Interviewer: The target is a DUF4251 domain-containing protein from Alistipes: MKRFLLSLFALCGAVAAATAQEEPLKLPEPEFIGQTLAVLPDDTTEQLVQESLTPRHRSSTGQKLFGIGRDHIEEMTLNGTQARNRFRKDDGIAFIVRVPDNGIDPMSVISVFRFKVKKKKRVAEYASVGTFGDRQRNTLERQPFTSRRFGVSSYLIVLRDVEPGEYGITVDALGSLNVSTFGVDE

The starting nanobody, numbered sequentially along its chain, is: QVQLVESGGGLVQTGDSLRLSCAASGRRIINEVMGWFRQAPGKERELVAAIEVIFGTIYYADFAKGRFTISRDNAKNMLYLRMSSLKPEDTAVYYCAALSIENEFYSWDDMDYWGQGTQVTVSS

The predicted pose of the binder on its target:
Amino acid sequence: MKRFLLSLFALCGAVAAATAQEEPLKLPEPEFIGQTLAVLPDDTTEQLVQESLTPRHRSSTGQKLFGIGRDHIEEMTLNGTQARNRFRKDDGIAFIVRVPDNGIDPMSVISVFRFKVKKKKRVAEYASVGTFGDRQRNTLERQPFTSRRFGVSSYLIVLRDVEPGEYGITVDALGSLNVSTFGVDE
Amino acid sequence: QVQLVESGGGLVQTGDSLRLSCAASGRRIINEVMGWFRQAPGKERELVAAIEVIFGTIYYADFAKGRFTISRDNAKNMLYLRMSSLKPEDTAVYYCAALSIENEFYSWDDMDYWGQGTQVTVSS
């Protein structure tokens, strides 16, 4: 449906001609780099709560059935099982993310990923080493999104193939453990 | 779920103006595009005008430029088409349509939601 960007609006046999942009922009950019605003169905915005990830190296020292499994796991954790900001899947899931420079490929500076919910925590695993020494890197459960420049230094991102769950957004260029969090409900 | 209902059509004379309204009801969602389309008897449905909801970019068909104005009232979730200098060639059923931001846009024919249409008839 959206595989061809808006530049293809003229495909219905009539040429959709000149563009007349409304003034001014209706939605704001986040105030500071690294912040994220959710777009709401009423065409307003809501700032996502930022939470601090706790890095954890976890090793299995117990026995595994037949010696099979993952020996070492690199993960990031948050306390609690649910984000404060919550959105319905069918309303559409879209954010305005402020980055240092929206001339940089958004795929290199913005990461969207899904947590696993465990007892009292949200957990994101991003590397592991198997029983046979095989290393898996970039095992983070990334969420697909499309992006388009927004304002001076932001991107509008739209999640694709989203499922109910708990998620995080990071701006990788900051080198920080802060994550903007949200939940998706049915 | 989402329902679009057009109003404001009717019989007018050449040179007249008319304003169409589109009310969206049901659960409000984030739309990528909203627009007006028309279909004259024996012809294919064609774009009249569209607006990108977040970016505010507006598109007009060639026949609409200078005569028609699309606008949106976000608070009321209303879409409007103001038509002026109407001609008999503008006689058609006018449809309101929307594309959810959740779905990928491929072409104007793939809008997610369509109204039932309102008749506009322009007499000579």

Designer: Nothing here has been made or tested; structures and outcomes alike are predictions.

Interviewer: Is the R27S+T57S+Y59R variant worse at binding than the starting design?

Designer: Yes, it's predicted to be far worse, with no reliable pose. In the binder's CDR1, R27 forms a salt bridge with target D91, which serine cannot do. T57 and Y59 only graze the target, but their replacements may share the blame. The starting design remains the baseline, the best so far, on which each round builds.

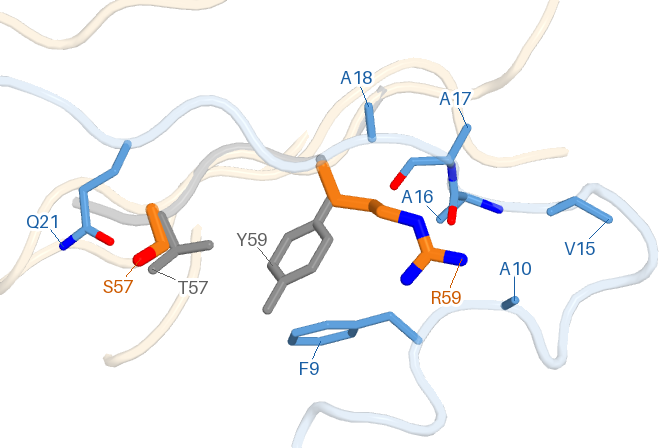
Y59R and T57S overlaid on the earlier pose near target A18 and Q21, with old side chains gray, new ones orange and target residues blue. The close-ups each come from a single predicted structure, whose polar contacts are dashed; the text goes by what most predictions agree on, which may be fewer bonds.

Interviewer: Rate E52S+W108F: helps, hurts, or neutral?

Designer: It hurts badly in the prediction, and the binder's placement becomes uncertain. Serine lacks the charge that pairs E52 with target R148, while phenylalanine offers less surface than W108 to target F9 and A10.

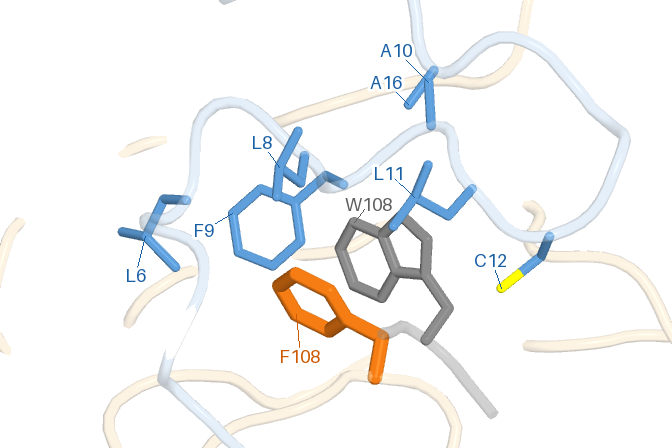
W108F overlaid on the earlier pose near target F9 and A10.

Interviewer: Is binding better after I58T+Y59W+Y106P, or not?

Designer: Not. It's computed to be much worse. In the baseline, I58 makes a backbone hydrogen bond with target A20, Y59 makes little contact, and Y106 rests on target F4. Proline might distort CDR3, but there is no trustworthy structure to judge by.

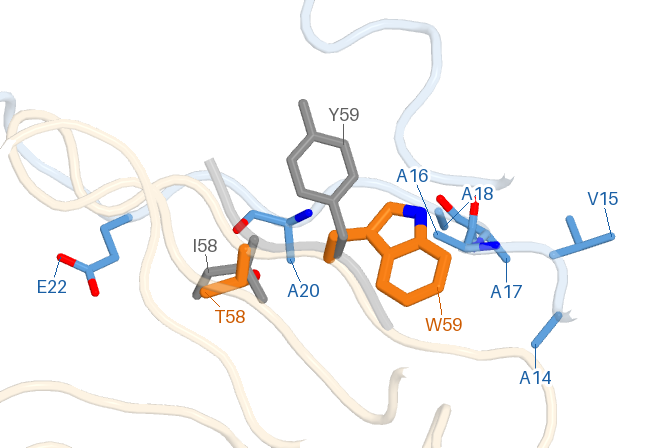
Y59W and I58T overlaid on the earlier pose near target A18 and A20.

Interviewer: Does I30G+F105V weaken or strengthen binding?

Designer: It sharply weakens predicted binding, and no convincing complex emerges. I30 nestles against target V39, L40 and P41, and F105 against target L6. Shrinking both probably strips away hydrophobic packing, and glycine may also loosen CDR1.

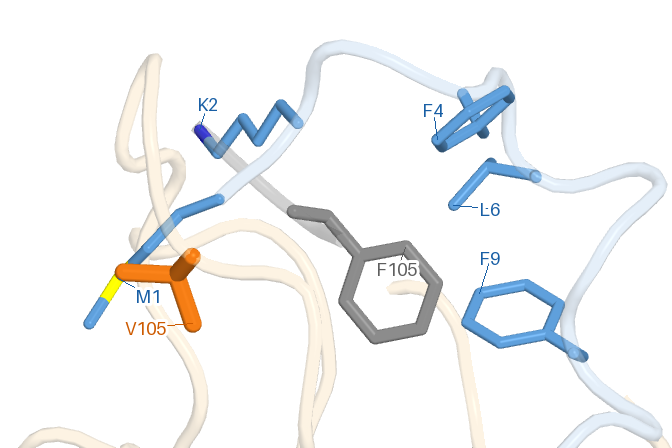
F105V overlaid on the earlier pose near target F4 and L6.

Interviewer: Is I51R+E52I a neutral change for binding?

Designer: No, it's predicted to be very detrimental. Binder position 52 trades its salt bridge with target R148 for packing against target L11, and R51 finds no lasting partner. The binder shifts: its E32 takes over the bridge, while its R28 loses the one to target D43.

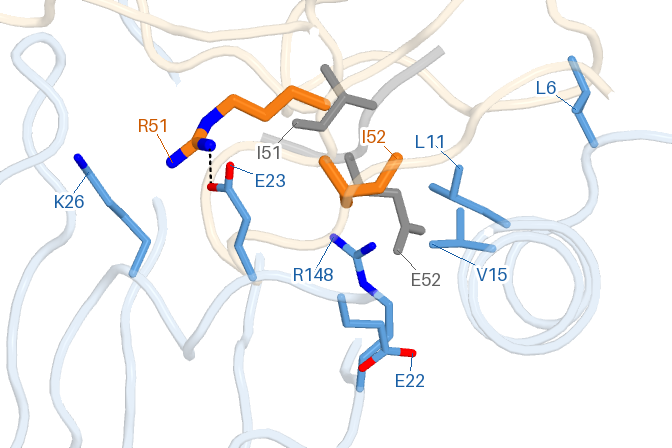
E52I and I51R with target L11, E22 and R148.

Interviewer: Does E32Q+I101E+W108T bind worse than the baseline?

Designer: Yes, far worse, as modelled. I101 lies against target G92 and V158, whereas glutamate there sits near target D161 and is probably repelled. T108 loses the tryptophan's packing. Q32 reaches target V158 in the altered pose, apparently without making up the difference.

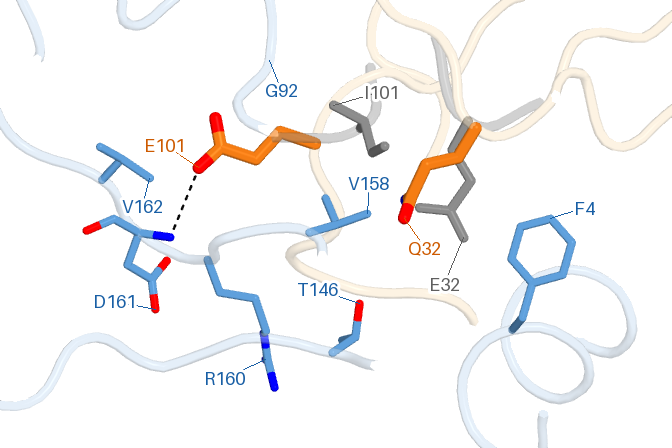
I101E and E32Q with target G92, V158 and D161.

Interviewer: Does I58F+S100D help, hurt, or do neither?

Designer: It hurts predicted binding greatly. Binder position 58 exchanges its backbone bond with target A20 for contact with target E23, and as the pose moves, I101 loses its hydrogen bond to target R160. Neither serine nor aspartate at 100 holds a steady contact.

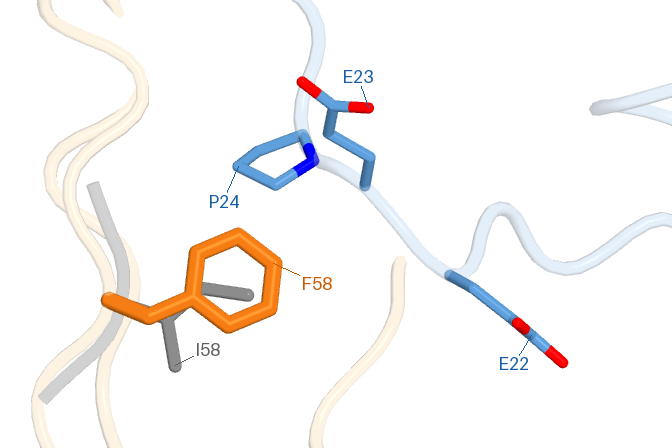
I58F near target E22 and E23, with the old binder overlaid on the new pose.

Interviewer: Is binding better after I58L+F105W?

Designer: Not better; the prediction is about unchanged. L58 leans on target E22 in place of the backbone bond to target A20, and W105 leaves target L6 to brush target R3. The repositioned binder gains a backbone bond from I54 to target L27, which may compensate. The starting design is still the baseline.

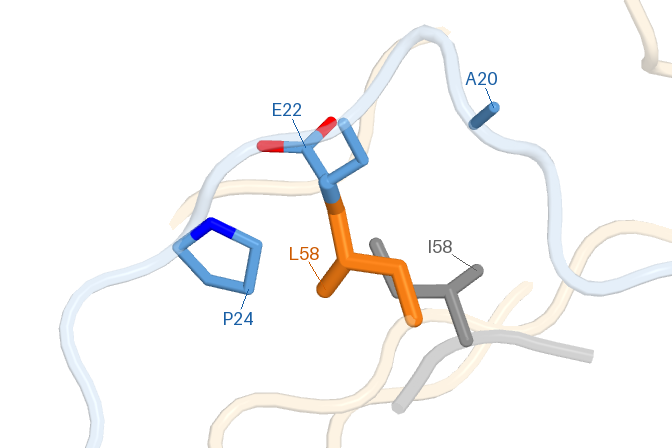
I58L with target A20, E22 and P24.

Interviewer: Does F55L+S100D+F105S weaken or strengthen binding?

Designer: It's expected to weaken it severely, and the pose is unresolved. The F55 ring lies against target R148, F150 and L156, a patch leucine may fill less well. Serine also removes the ring that meets target L6, and S100 has no stable contact to lose. I can't separate their effects.

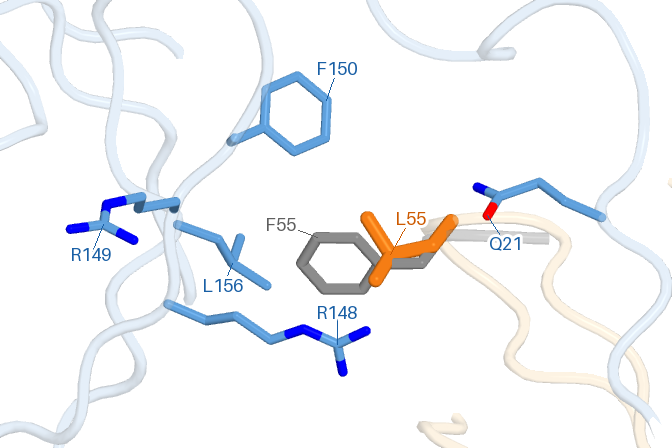
F55L overlaid on the earlier pose near target R148, F150 and L156.

Interviewer: Is N103K+Y106R neutral as far as binding goes?

Designer: No, it's predicted to be beneficial. N103 only skims target R160, and Y106 rests on target F4. Afterwards the pose shifts and neither new side chain has a steady partner, so direct contacts don't explain the gain. Both replacements enter the baseline.

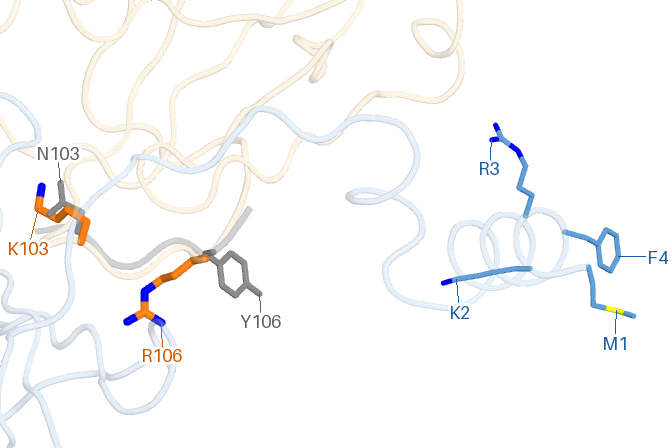
Y106R and N103K with target K2, R3 and F4.

Interviewer: Is R28Y+T57I+E102Y worse at binding than this new baseline?

Designer: Yes, much worse by prediction, with no dependable pose. R28 forms a salt bridge with target D43 and a hydrogen bond to the backbone of target P41, a combination tyrosine cannot supply. T57 makes only glancing contact and E102 sits near like-charged target D90, so I suspect R28Y most, though it isn't isolated.

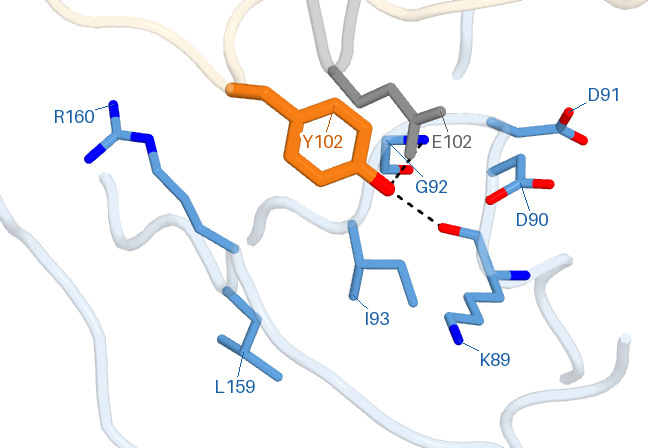
E102Y with target K89, D90 and R160.

Interviewer: Rate R27K+E52L+E104T: helps, hurts, or neutral?

Designer: It hurts modelled binding heavily. K27 pairs with target D90 instead of D91, L52 cannot bridge to target R148, and T104 keeps little of the glutamate's contact with target R160. The pose moves and binder E32 again picks up target R148, without rescuing the design.

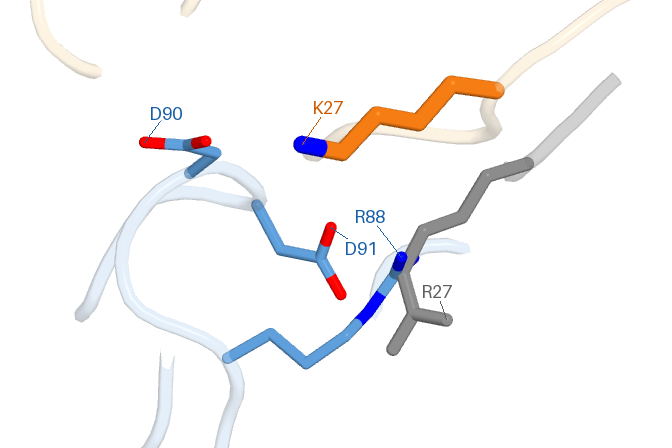
R27K with target R88, D90 and D91.

Interviewer: Is binding better after R28L+I30L, or not?

Designer: Not. It's predicted to be far worse. L28 loses the hold on target P41, D42 and D43, while L30 moves from target V39, L40 and P41 to V158. Binder R27 swings from target D91 to D43, which suggests CDR1 needs both arginines to serve both acidic sites.

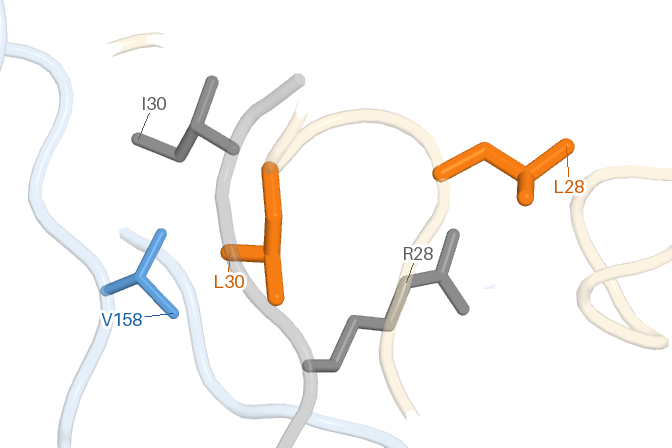
I30L and R28L with target V158, the old binder overlaid on the new pose.

Interviewer: Does I58A+E102N+D109N weaken or strengthen binding?

Designer: It strengthens predicted binding. N102 removes a negative charge beside target D90 and hydrogen-bonds to the backbone of target K89, plausibly turning repulsion into attraction. I58 touches target A20 and E22 in this baseline; alanine stays against A20 and bonds to its backbone. Position 109 has no steady contact either way, and binder W108 gains packing against target L8. No single replacement can take the credit, and all three join the baseline.

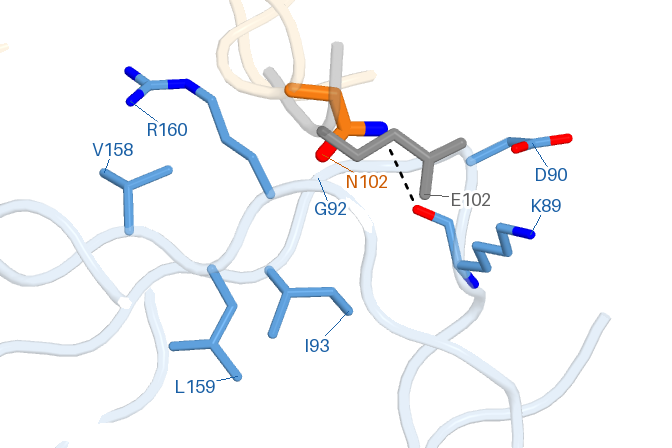
E102N with target K89, D90 and R160.

Interviewer: Is I54V+W108I a neutral change?

Designer: No, it's computed to be detrimental. I54 fits against target L25 and L156 and bonds to the L25 backbone, whereas the shorter valine hardly reaches them. I108 gives up the tryptophan's contacts with target L8 and C12. Both stay hydrophobic, so size or shape probably matters.

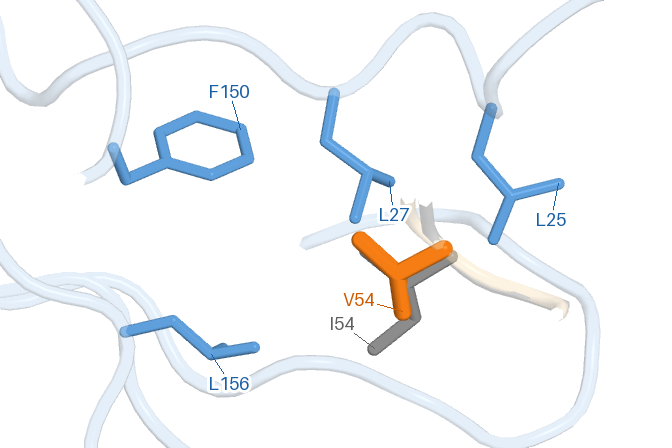
I54V with target L25, L27, F150 and L156.

Interviewer: Does R27K+N102F bind worse than the baseline?

Designer: Yes, far worse in the prediction. K27 keeps the salt bridge with target D91 but loses arginine's packing against target R88 and D91. F102 lies on target D90 and G92, yet its ring cannot make the hydrogen bond to target K89. Binder Y59 and W108 also let go of target L8.

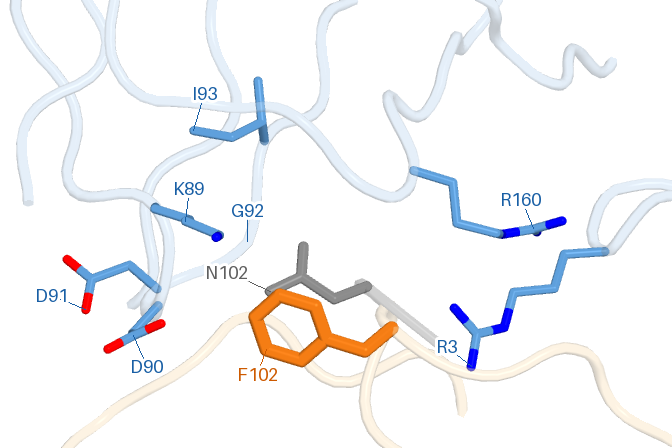
N102F with target K89, D90 and G92.

Interviewer: Does F55V+W108F help, hurt, or do neither?

Designer: It hurts predicted binding. V55 still meets target R148 and F150 but loses target L156 and the hydrogen bond to target Q21. Its neighbours I54 and G56 lose their backbone bonds to the target, so the ring may help seat CDR2. F108 also fails to hold target L8 and C12.

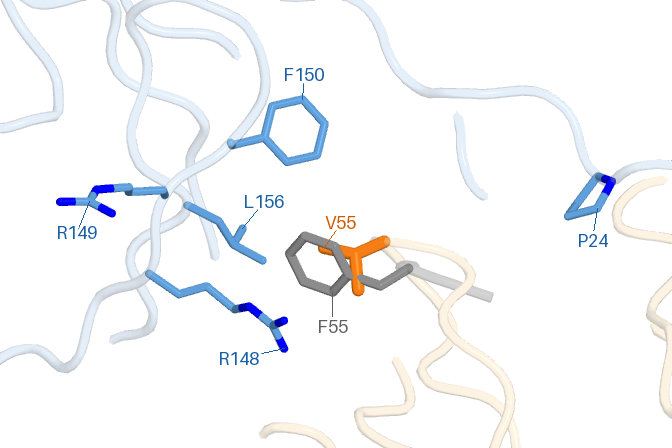
F55V with target R148, F150 and L156.

Interviewer: Is binding better after R28M+Y59F, or not?

Designer: Not. It's expected to be much worse, and the binder has no clear placement. Methionine lacks the charge that pairs R28 with target D43. Y59 now rests on target L8 and A18; phenylalanine keeps the ring, though losing the hydroxyl could matter too.

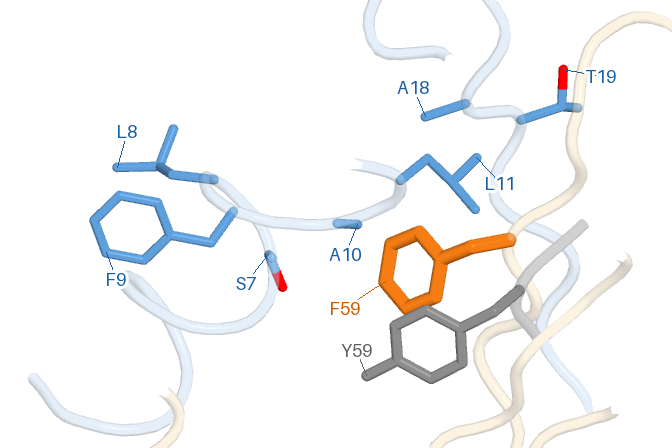
Y59F with target L8 and A18.

Interviewer: Which design is best overall?

Designer: The one carrying I58A+E102N+N103K+Y106R+D109N. It's predicted to bind far better than the start, with a confidently modelled interface: QVQLVESGGGLVQTGDSLRLSCAASGRRIINEVMGWFRQAPGKERELVAAIEVIFGTAYYADFAKGRFTISRDNAKNMLYLRMSSLKPEDTAVYYCAALSINKEFRSWNDMDYWGQGTQVTVSS

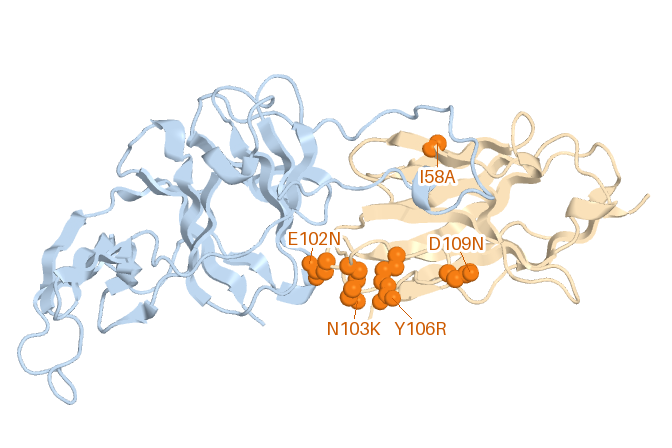
The whole final complex, with the target pale blue, the binder pale orange and side chains that differ from the start as orange spheres.

Interviewer: What does this target want from a binder?

Designer: Every round combines replacements, so preferences at single positions are inferences. The predictions favor matched charges: binder R27 and R28 against target D91 and D43, and binder E52 against target R148. They also favor substantial hydrophobic side chains: I30 on target V39 to P41, I54 and F55 around target L25, F150 and L156, I101 on target V158, and W108 on target L8 and C12.

CDR2 pairs its backbone with the target loop from A20 to L25, and a small alanine at binder position 58 suits that arrangement. At binder position 102, a neutral hydrogen-bond donor appears to fit best. Binder K103 and R106 are favored together, for reasons the contacts leave open.

The predictions argue against removing the salt bridges, assuming lysine can stand in for R27, trimming the hydrophobic anchors, or placing acidic side chains beside target D90 or D161.